Side-chain edits in a minibinder against a DUF370 domain-containing protein

One isoleucine does double duty at this site on the target, a DUF370 domain-containing protein from Bacillaceae. Its backbone pairs with the first strand of a 94-residue minibinder, while its side chain meets the binder's aromatic rings.

Target sequence: MYLHIGEDIIVKTDEVIAILDKNLLNSSPIMEEFLQERAEVTQNLAKSSIKSIIITNAIVYYSPLASATLKRRSLQRTILINE

Starting binder: QKYGFAFIEEMEVLKEEGNRRVFKVPVTINAKNLNIATDVIVDLRRSEDGKSYEVTIEREDGRRVSYTIPGKSSAFAALMALALAELIEKLLKQ

Co-folded model of the target and the binder:
């Protein structure tokens, strides 16, 4: 299964570890340290503001989509198959 | 190894003592296209050699699951433990 995370980028959901809200960037020293350690494997998809961070096994994505938007997308079923 | 994944919007530090850190994490866990919102306690202990963490996740109902996660990063250890589907599978079977 795939999840669209912005800029026409999709990720396999079974490779996703966590999706973080942007508010954790400034409020959790442990997360800040983790993200700094991963800077070499980070891909920024946001052109203006980062709203969420997607942590996968290999790459960290900065996404312009809010975590609530990604949450809704993760629940969407493939209704078009039955239409 | 089966994975769910977690949505995390906040965390509260309950304890930081040497090799141990304890957090309260309101988490939404996605598994098998279901989202389950719950508060968990994440208890991290760094191993004596510093190369791994023992991570215990406790639900409000007292159920616990533990993992050993290799690596030096406590944040990575917490995220990996939350993404492991075993706790999620038990929640879905309730």
């Amino acid at each position: 299964m795939y999840l669209h995370i912005g800029e026409d980028i999709i990720v396999k959901t079974d490779e996703v570890i966590a999706i973080l809200d942007k508010n954790l960037l400034n409020s959790s020293p442990i997360m800040e340290e983790f993200l700094q350690e991963r800077a070499e494997v980070t891909q920024n998809l946001a052109k203006s503001s980062i709203k969420s961070i997607i942590i996968t096994n290999a790459i960290v994505y900065y996404s312009p989509l809010a975590s609530a938007t990604l949450k809704r997308r993760s629940l969407q079923r493939t209704i078009l198959i039955n239409e | 190894q089966k994975y769910g994944f977690a949505f995390i919007e906040e965390m509260e530090v309950l304890k930081e003592e040497g090799n141990r850190r304890v957090f309260k994490v309101p988490v939404t866990i996605n598994a098998k296209n279901l989202n389950i919102a719950t508060d968990v306690i994440v208890d991290l202990r760094r191993s004596e050699d510093g190369k791994s963490y023992e991570v215990t996740i406790e639900r409000e109902d007292g159920r616990r699951v533990s993992y050993t996660i290799p690596g030096k990063s406590s944040a990575f250890a917490a995220l990996m433990a939350l993404a492991l589907a075993e706790l999620i599978e038990k929640l879905l079977k309730q």

That isoleucine is target I19. Binder A6 and I8 hydrogen-bond to the target backbone at I17, I19 and D21, and the binder's helix lies against a largely hydrophobic surface that includes target I30, M31, F34 and I55. All structures here are predictions, and each outcome is calculated from the modelled interface rather than measured. Each mutant carries one edit to the binder and is compared with the parent, the best design up to that point.

1. I8→K edits the first strand, where the isoleucine pairs with the backbone of target I19 and D21 and rests its side chain against target L20 and L24. The calculation strongly disfavors this mutant. No reliable bound arrangement emerges, so there are no new contacts to read. Placing a charge against the leucines probably costs too much in lost hydration.

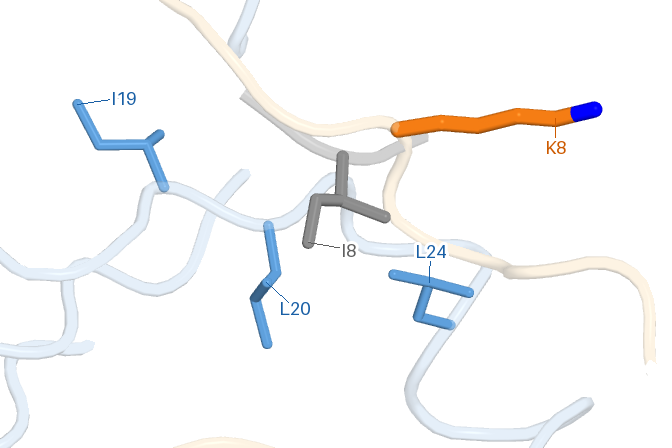
I8→K laid onto the parent's pose, with the old side chain gray, the new one orange, and target I19, L20 and L24 blue. In every panel, a dashed line is a polar contact in that particular model; some don't hold up in repeat predictions, and the text doesn't count them.

2. E16→I replaces a glutamate on the second strand that has no persistent contact with the target. Predicted affinity decreases. The isoleucine finds no steady partner either, and binder L79 loses touch with target I55. The effect may be indirect, since the contacts at position 16 do not explain it.

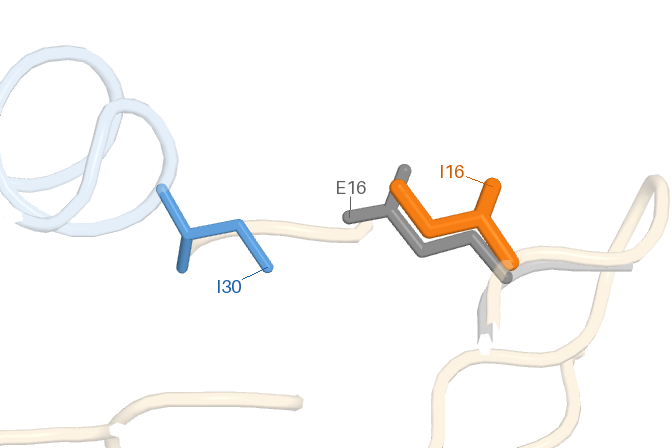
E16→I, shown with target I30.

3. F76→Y adds a hydroxyl to a ring on the binder's helix that lies against target F34 and R38. Predicted binding is essentially unchanged, and the parent stays. Tyrosine keeps F34 but gives up R38, while binder R21 leaves target I30 and binder T28 loses its hydrogen bond to target K71. The hydroxyl seems to be tolerated without finding anything useful to do.

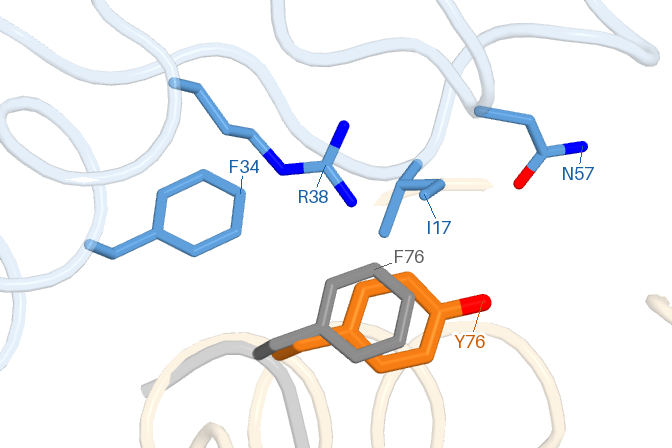
F76→Y among target I17, F34, R38 and N57.

4. A6→L enlarges a first-strand residue whose backbone hydrogen-bonds to target I17 and I19. The mutant is predicted to bind about as well as the parent and is not carried forward. The strand pairing survives, although binder L79 loses target M31 and I55, and the hydrogen bond from binder T28 to target K71 goes. This parent can apparently make room for leucine but gains nothing by it.

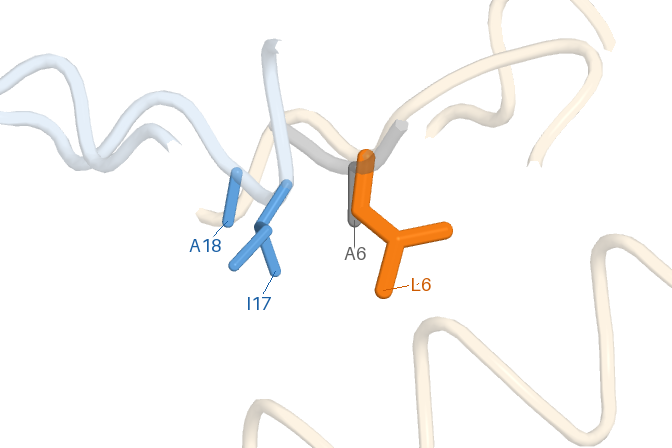
A6→L beside target I17 and A18.

5. A75→V enlarges a helix residue that touches target I30, M31 and F34. The edit is predicted to strengthen binding, and this mutant becomes the parent. Valine meets the same residues, and binder F76 now reaches target I17. Binder E9 loses its hydrogen bond to target S67, and binder N33 and L79 part from target M1 and M31, respectively. The added methyl groups probably fill the hydrophobic patch more completely.

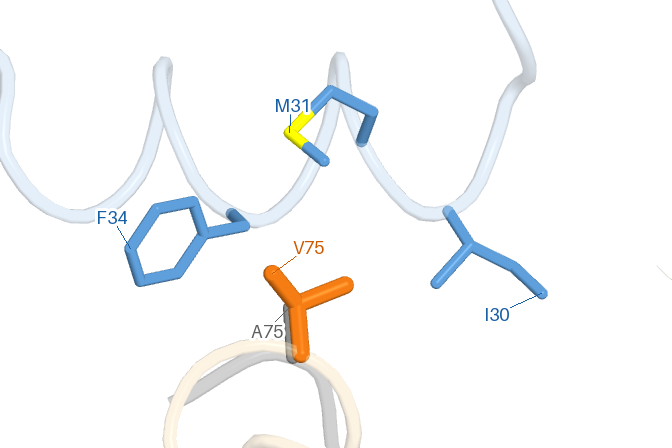
A75→V with target I30, M31 and F34.

6. F76→M exchanges the neighboring ring, now against target I17, F34 and R38, for a flexible hydrophobic chain. Predicted affinity increases, so the parent now carries both V75 and M76. Methionine keeps F34 and trades I17 and R38 for target I55, while binder M11 gains target M31. A slender side chain may reach toward I55 in a way that neither phenylalanine nor tyrosine does, though tyrosine was tried only in the starting design.

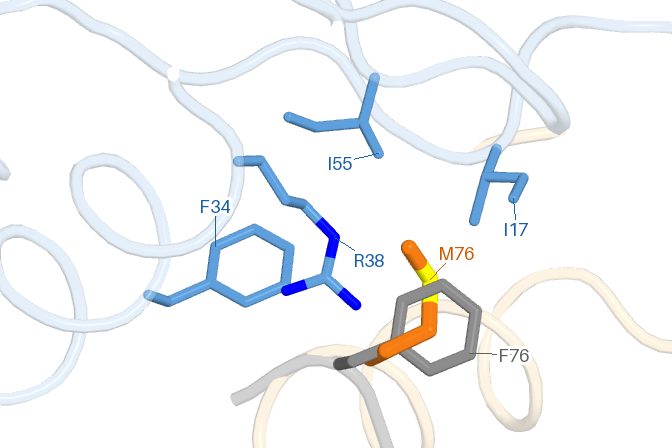
F76→M among target I17, F34, R38 and I55.

7. F5→I removes a first-strand ring that spans target T13, V16, I17 and I19. The mutant is predicted to bind much worse. Isoleucine reaches only V16 and I19, and binder K2 loses a hydrogen bond to the backbone of target D14. New contacts elsewhere, including binder A6 with target A18, do not compensate. A shorter, branched side chain probably cannot cover this broad patch, hydrophobic though it is.

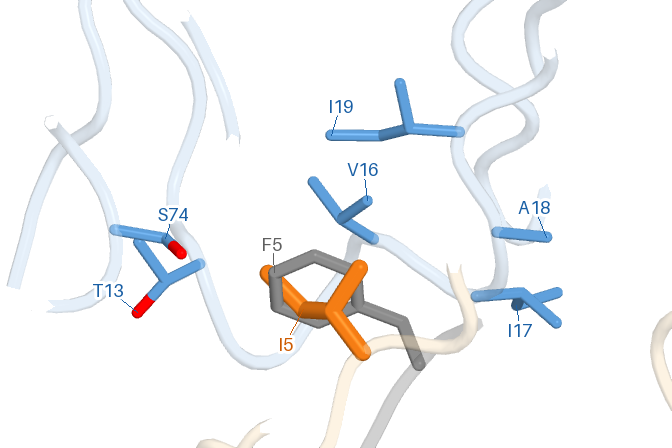
F5→I with target T13, V16, I17, A18, I19 and S74.

8. E10→A trims a loop glutamate that only grazes target L24. The calculation finds little difference, and the parent is kept. Alanine grazes L24 too, and the other contacts hold, suggesting that the carboxylate contributes little to the interface.

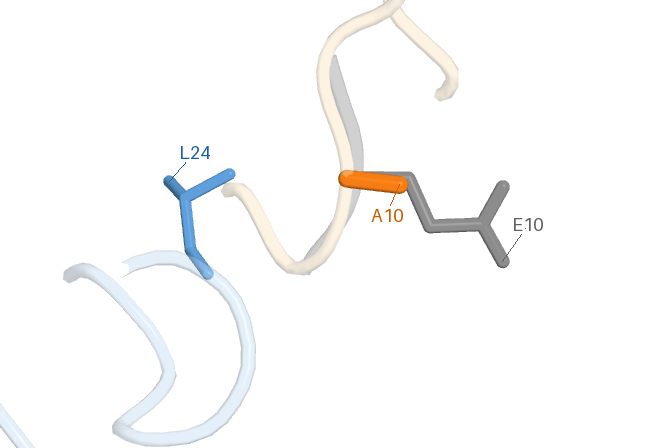
E10→A near target L24.

9. I8→W puts a large aromatic group in place of the isoleucine that contacts target L20 and L24 and pairs with the backbone of target I19 and D21. Predicted affinity decreases sharply. As with lysine, the binder cannot be placed on the target with any certainty. Hydrophobicity alone appears insufficient: the side chain probably must also be compact enough to let the strands pair.

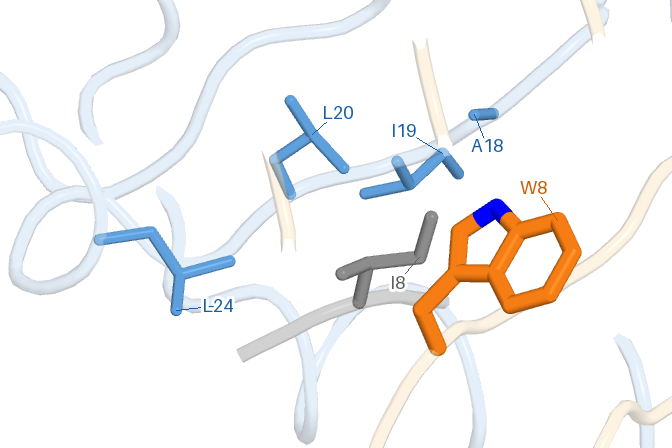
I8→W with target A18, I19, L20 and L24.

10. E16→D shortens the second-strand glutamate, which in this parent just brushes target I30. Predicted affinity holds about level, and the edit is not retained. Aspartate settles against I30, and binder E9 no longer sits close to the like charge of target D21. Taken with the earlier isoleucine, this hints that position 16 suits a polar or acidic residue, with length mattering little.

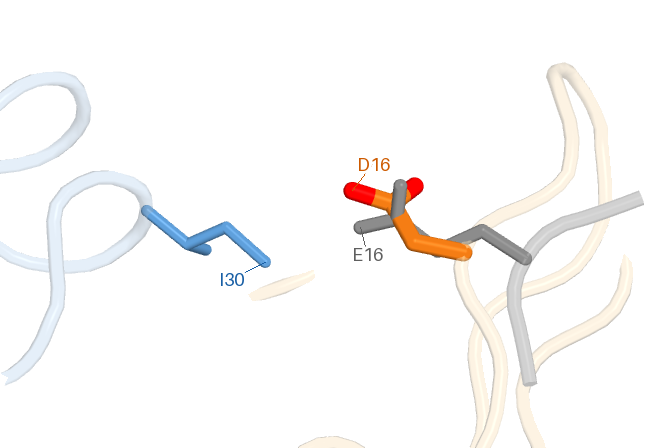
E16→D, shown with target I30.

11. A6→L returns, now in the parent with V75 and M76, where the alanine still pairs with the backbone of target I17 and I19. It is strongly disfavored by the calculation. Leucine touches target A18 and keeps the bond to I19, but the bond to I17 is lost, as is that from binder K2 to the backbone of target T13. The edited helix may leave less room to adjust, so that bulk tolerated earlier now pries the strands apart.

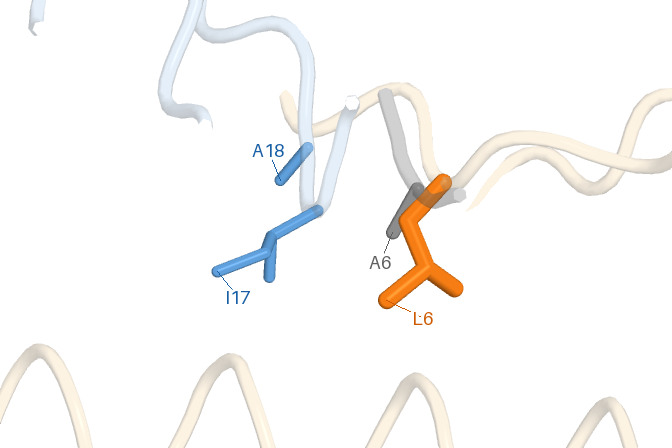
A6→L, drawn with target I17 and A18.

12. R21→L replaces a third-strand arginine that leans on target I30. This edit is predicted to weaken binding greatly. Leucine still touches I30, yet binder K2 loses its hydrogen bonds to the backbone of target T13 and D14. Arginine's length or charge may help set how the whole binder sits, but the local contact gives no explanation.

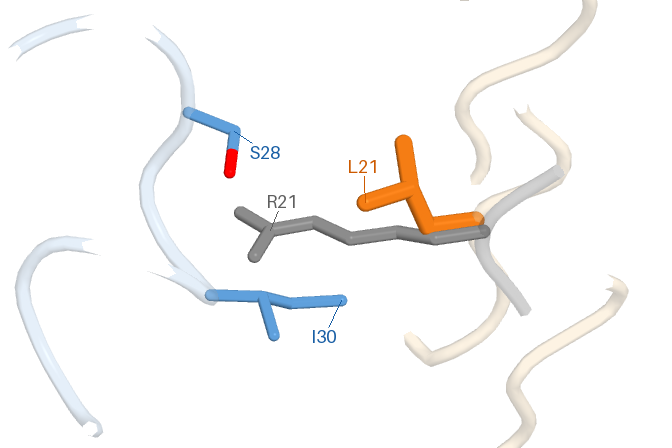
R21→L with target S28 and I30, the parent binder laid onto the mutant's pose.

13. E9→Y removes a loop glutamate in mixed surroundings: it lies against the like-charged target D21 but forms a salt bridge with target K71. The mutant is predicted to bind worse. Tyrosine stays against D21 without the salt bridge, and although binder N35 picks up K71, binder A6 loses its backbone bond to target I17. Relieving the repulsion probably does not repay the lost charge pair and frayed strand pairing.

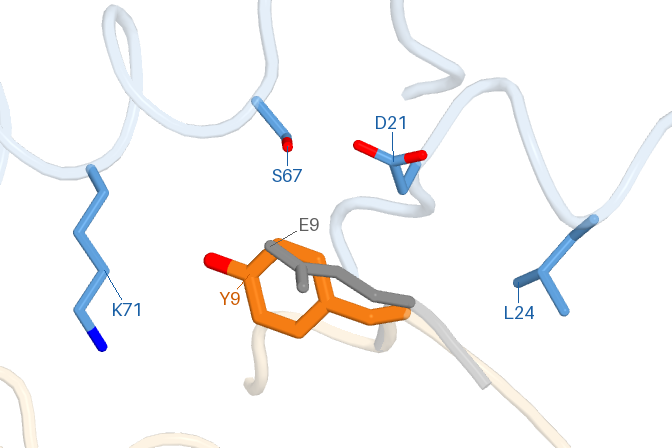
E9→Y among target D21, L24, S67 and K71.

14. S73→E lengthens and charges a loop residue just ahead of the helix, where serine makes only glancing contact with target F34 and R38. A large decrease in predicted affinity follows. The glutamate lies against target E37, and nearby packing rearranges, with target M31 losing binder M11 and V75 and meeting binder M76 instead. An acid beside another acid may unsettle the seating of the helix.

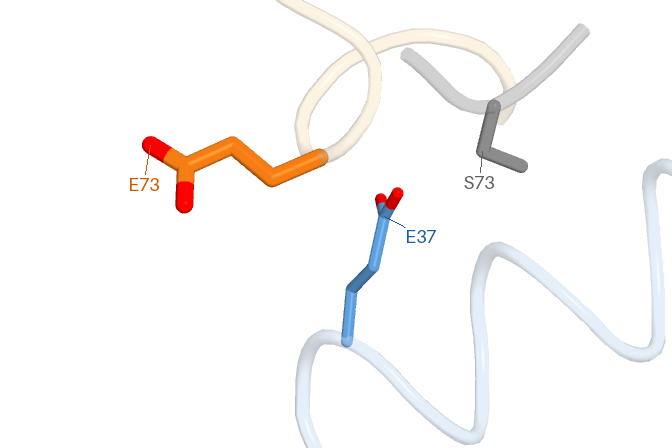
S73→E with target E37, the parent binder laid onto the mutant's pose.

15. E10→F puts a ring at the loop position where glutamate skims target L24. The calculation disfavors it by a wide margin. Phenylalanine only brushes target L24 and S27, while binder K2 loses its bonds to target T13 and D14, and binder M11 leaves target M31. Since alanine is tolerated here, the likely trouble is bulk with no pocket to receive it, more than the loss of charge.

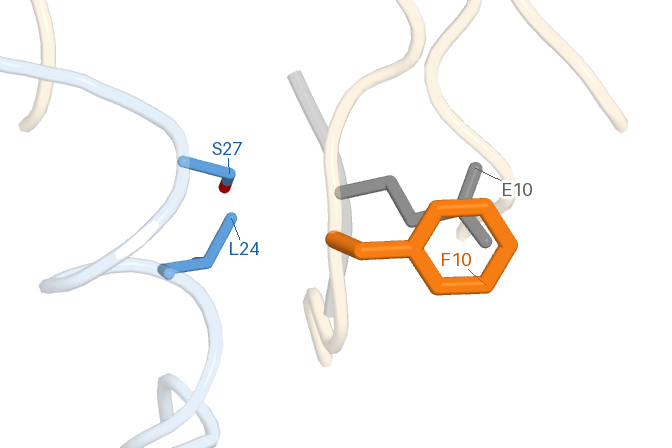
E10→F near target L24 and S27.

16. F5→N substitutes a small amide for the ring covering target T13, V16, I17 and I19. Predicted affinity decreases. Asparagine hydrogen-bonds to the backbone of T13 and V16 but gives up the ring's packing, and binder V13 and E16 gain contact with target I30. The new hydrogen bonds may explain why the penalty is smaller than with isoleucine, though neither residue appears able to replace the ring's broad face.

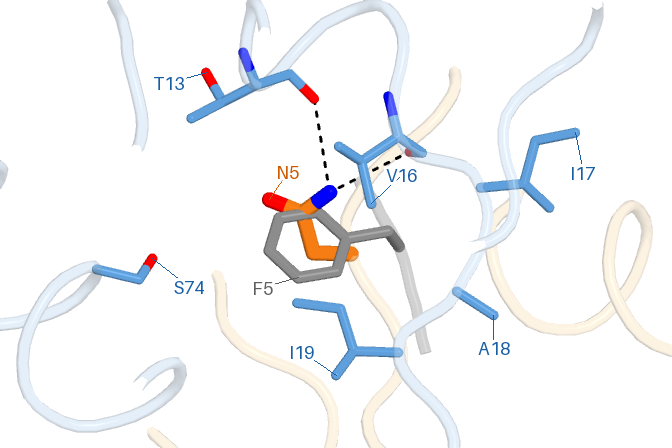
F5→N with target T13, V16, I17, A18, I19 and S74.

17. A83→V enlarges a helix alanine that lies just within reach of target I17. This mutant is predicted to bind far worse. Valine makes no lasting target contact, and binder K2 loses its bonds to the backbone of target T13, D14 and V16. The same substitution at position 75 has a hydrophobic patch to fill, whereas here the branch may simply displace the binder's N-terminal segment.

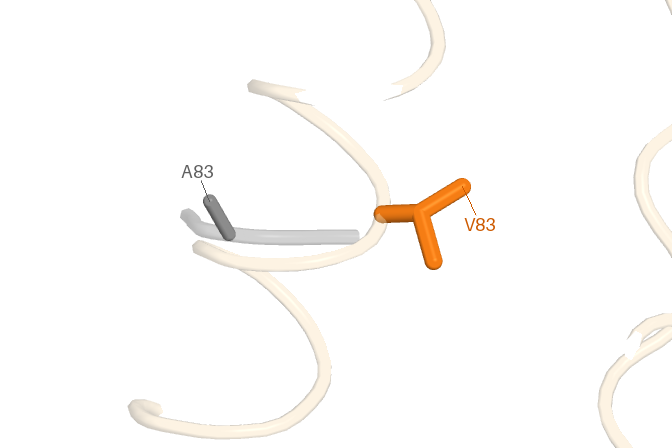
A83→V, the parent binder laid onto the mutant's pose, with no target residue close enough to draw.

18. R21→Y places an aromatic ring where the third-strand arginine rests on target I30. The edit is predicted to weaken binding substantially. Tyrosine keeps that contact, but binder K2 loses its bonds to target T13 and D14, and binder M76 separates from target I55. With leucine faring similarly, touching I30 seems to be only part of arginine's role, and the contacts do not reveal the rest.

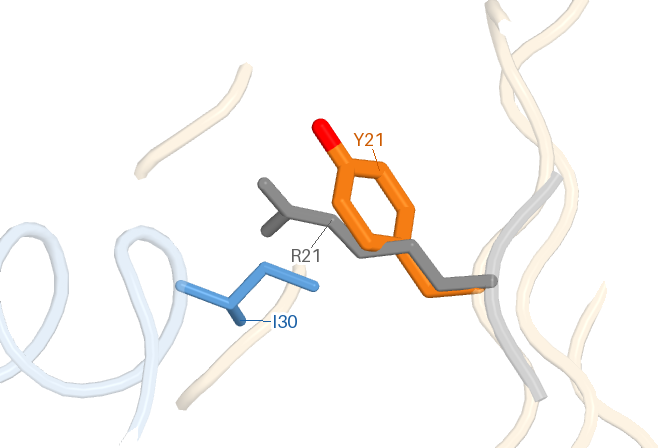
R21→Y with target I30, the parent binder laid onto the mutant's pose.

The best design overall is mutant 6, which carries A75→V and F76→M. It is predicted to bind better than the starting binder, and its interface is modelled with confidence.

Final binder: QKYGFAFIEEMEVLKEEGNRRVFKVPVTINAKNLNIATDVIVDLRRSEDGKSYEVTIEREDGRRVSYTIPGKSSVMAALMALALAELIEKLLKQ

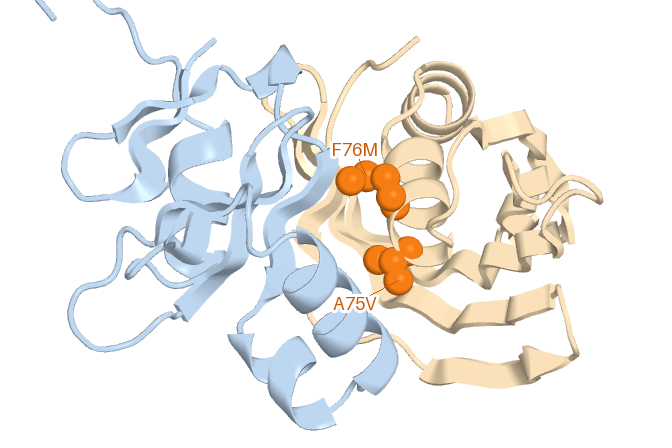
The whole final complex, with the target pale blue, the binder pale orange, and the changed side chains, V75 and M76, as orange spheres.

The predictions favor a binder that pairs a strand with the target backbone at I17, I19 and D21 and lines that strand with well-fitted side chains. In the binder, that means a broad aromatic ring at position 5, a small residue at 6, and a compact aliphatic one at 8, facing target L20 and L24. Binder E9 supplies a salt bridge to target K71. Binder F7 covers target I19, L70, K71 and S74, and binder K2 bonds to the target backbone at T13, D14 and V16. Neither was edited, although many disfavored mutants lose some of the K2 bonds.

On the binder's helix, the calculation favors medium-sized hydrophobic residues: valine at 75 against target M31 and F34, and methionine at 76 against target F34 and I55, alongside the unedited binder L79 and M80. It also prefers arginine to leucine or tyrosine at binder position 21. The predictions argue against lysine or tryptophan at 8, losing the ring at 5, glutamate at 73 beside target E37, isoleucine at 16, and added bulk at 6, 10 or 83.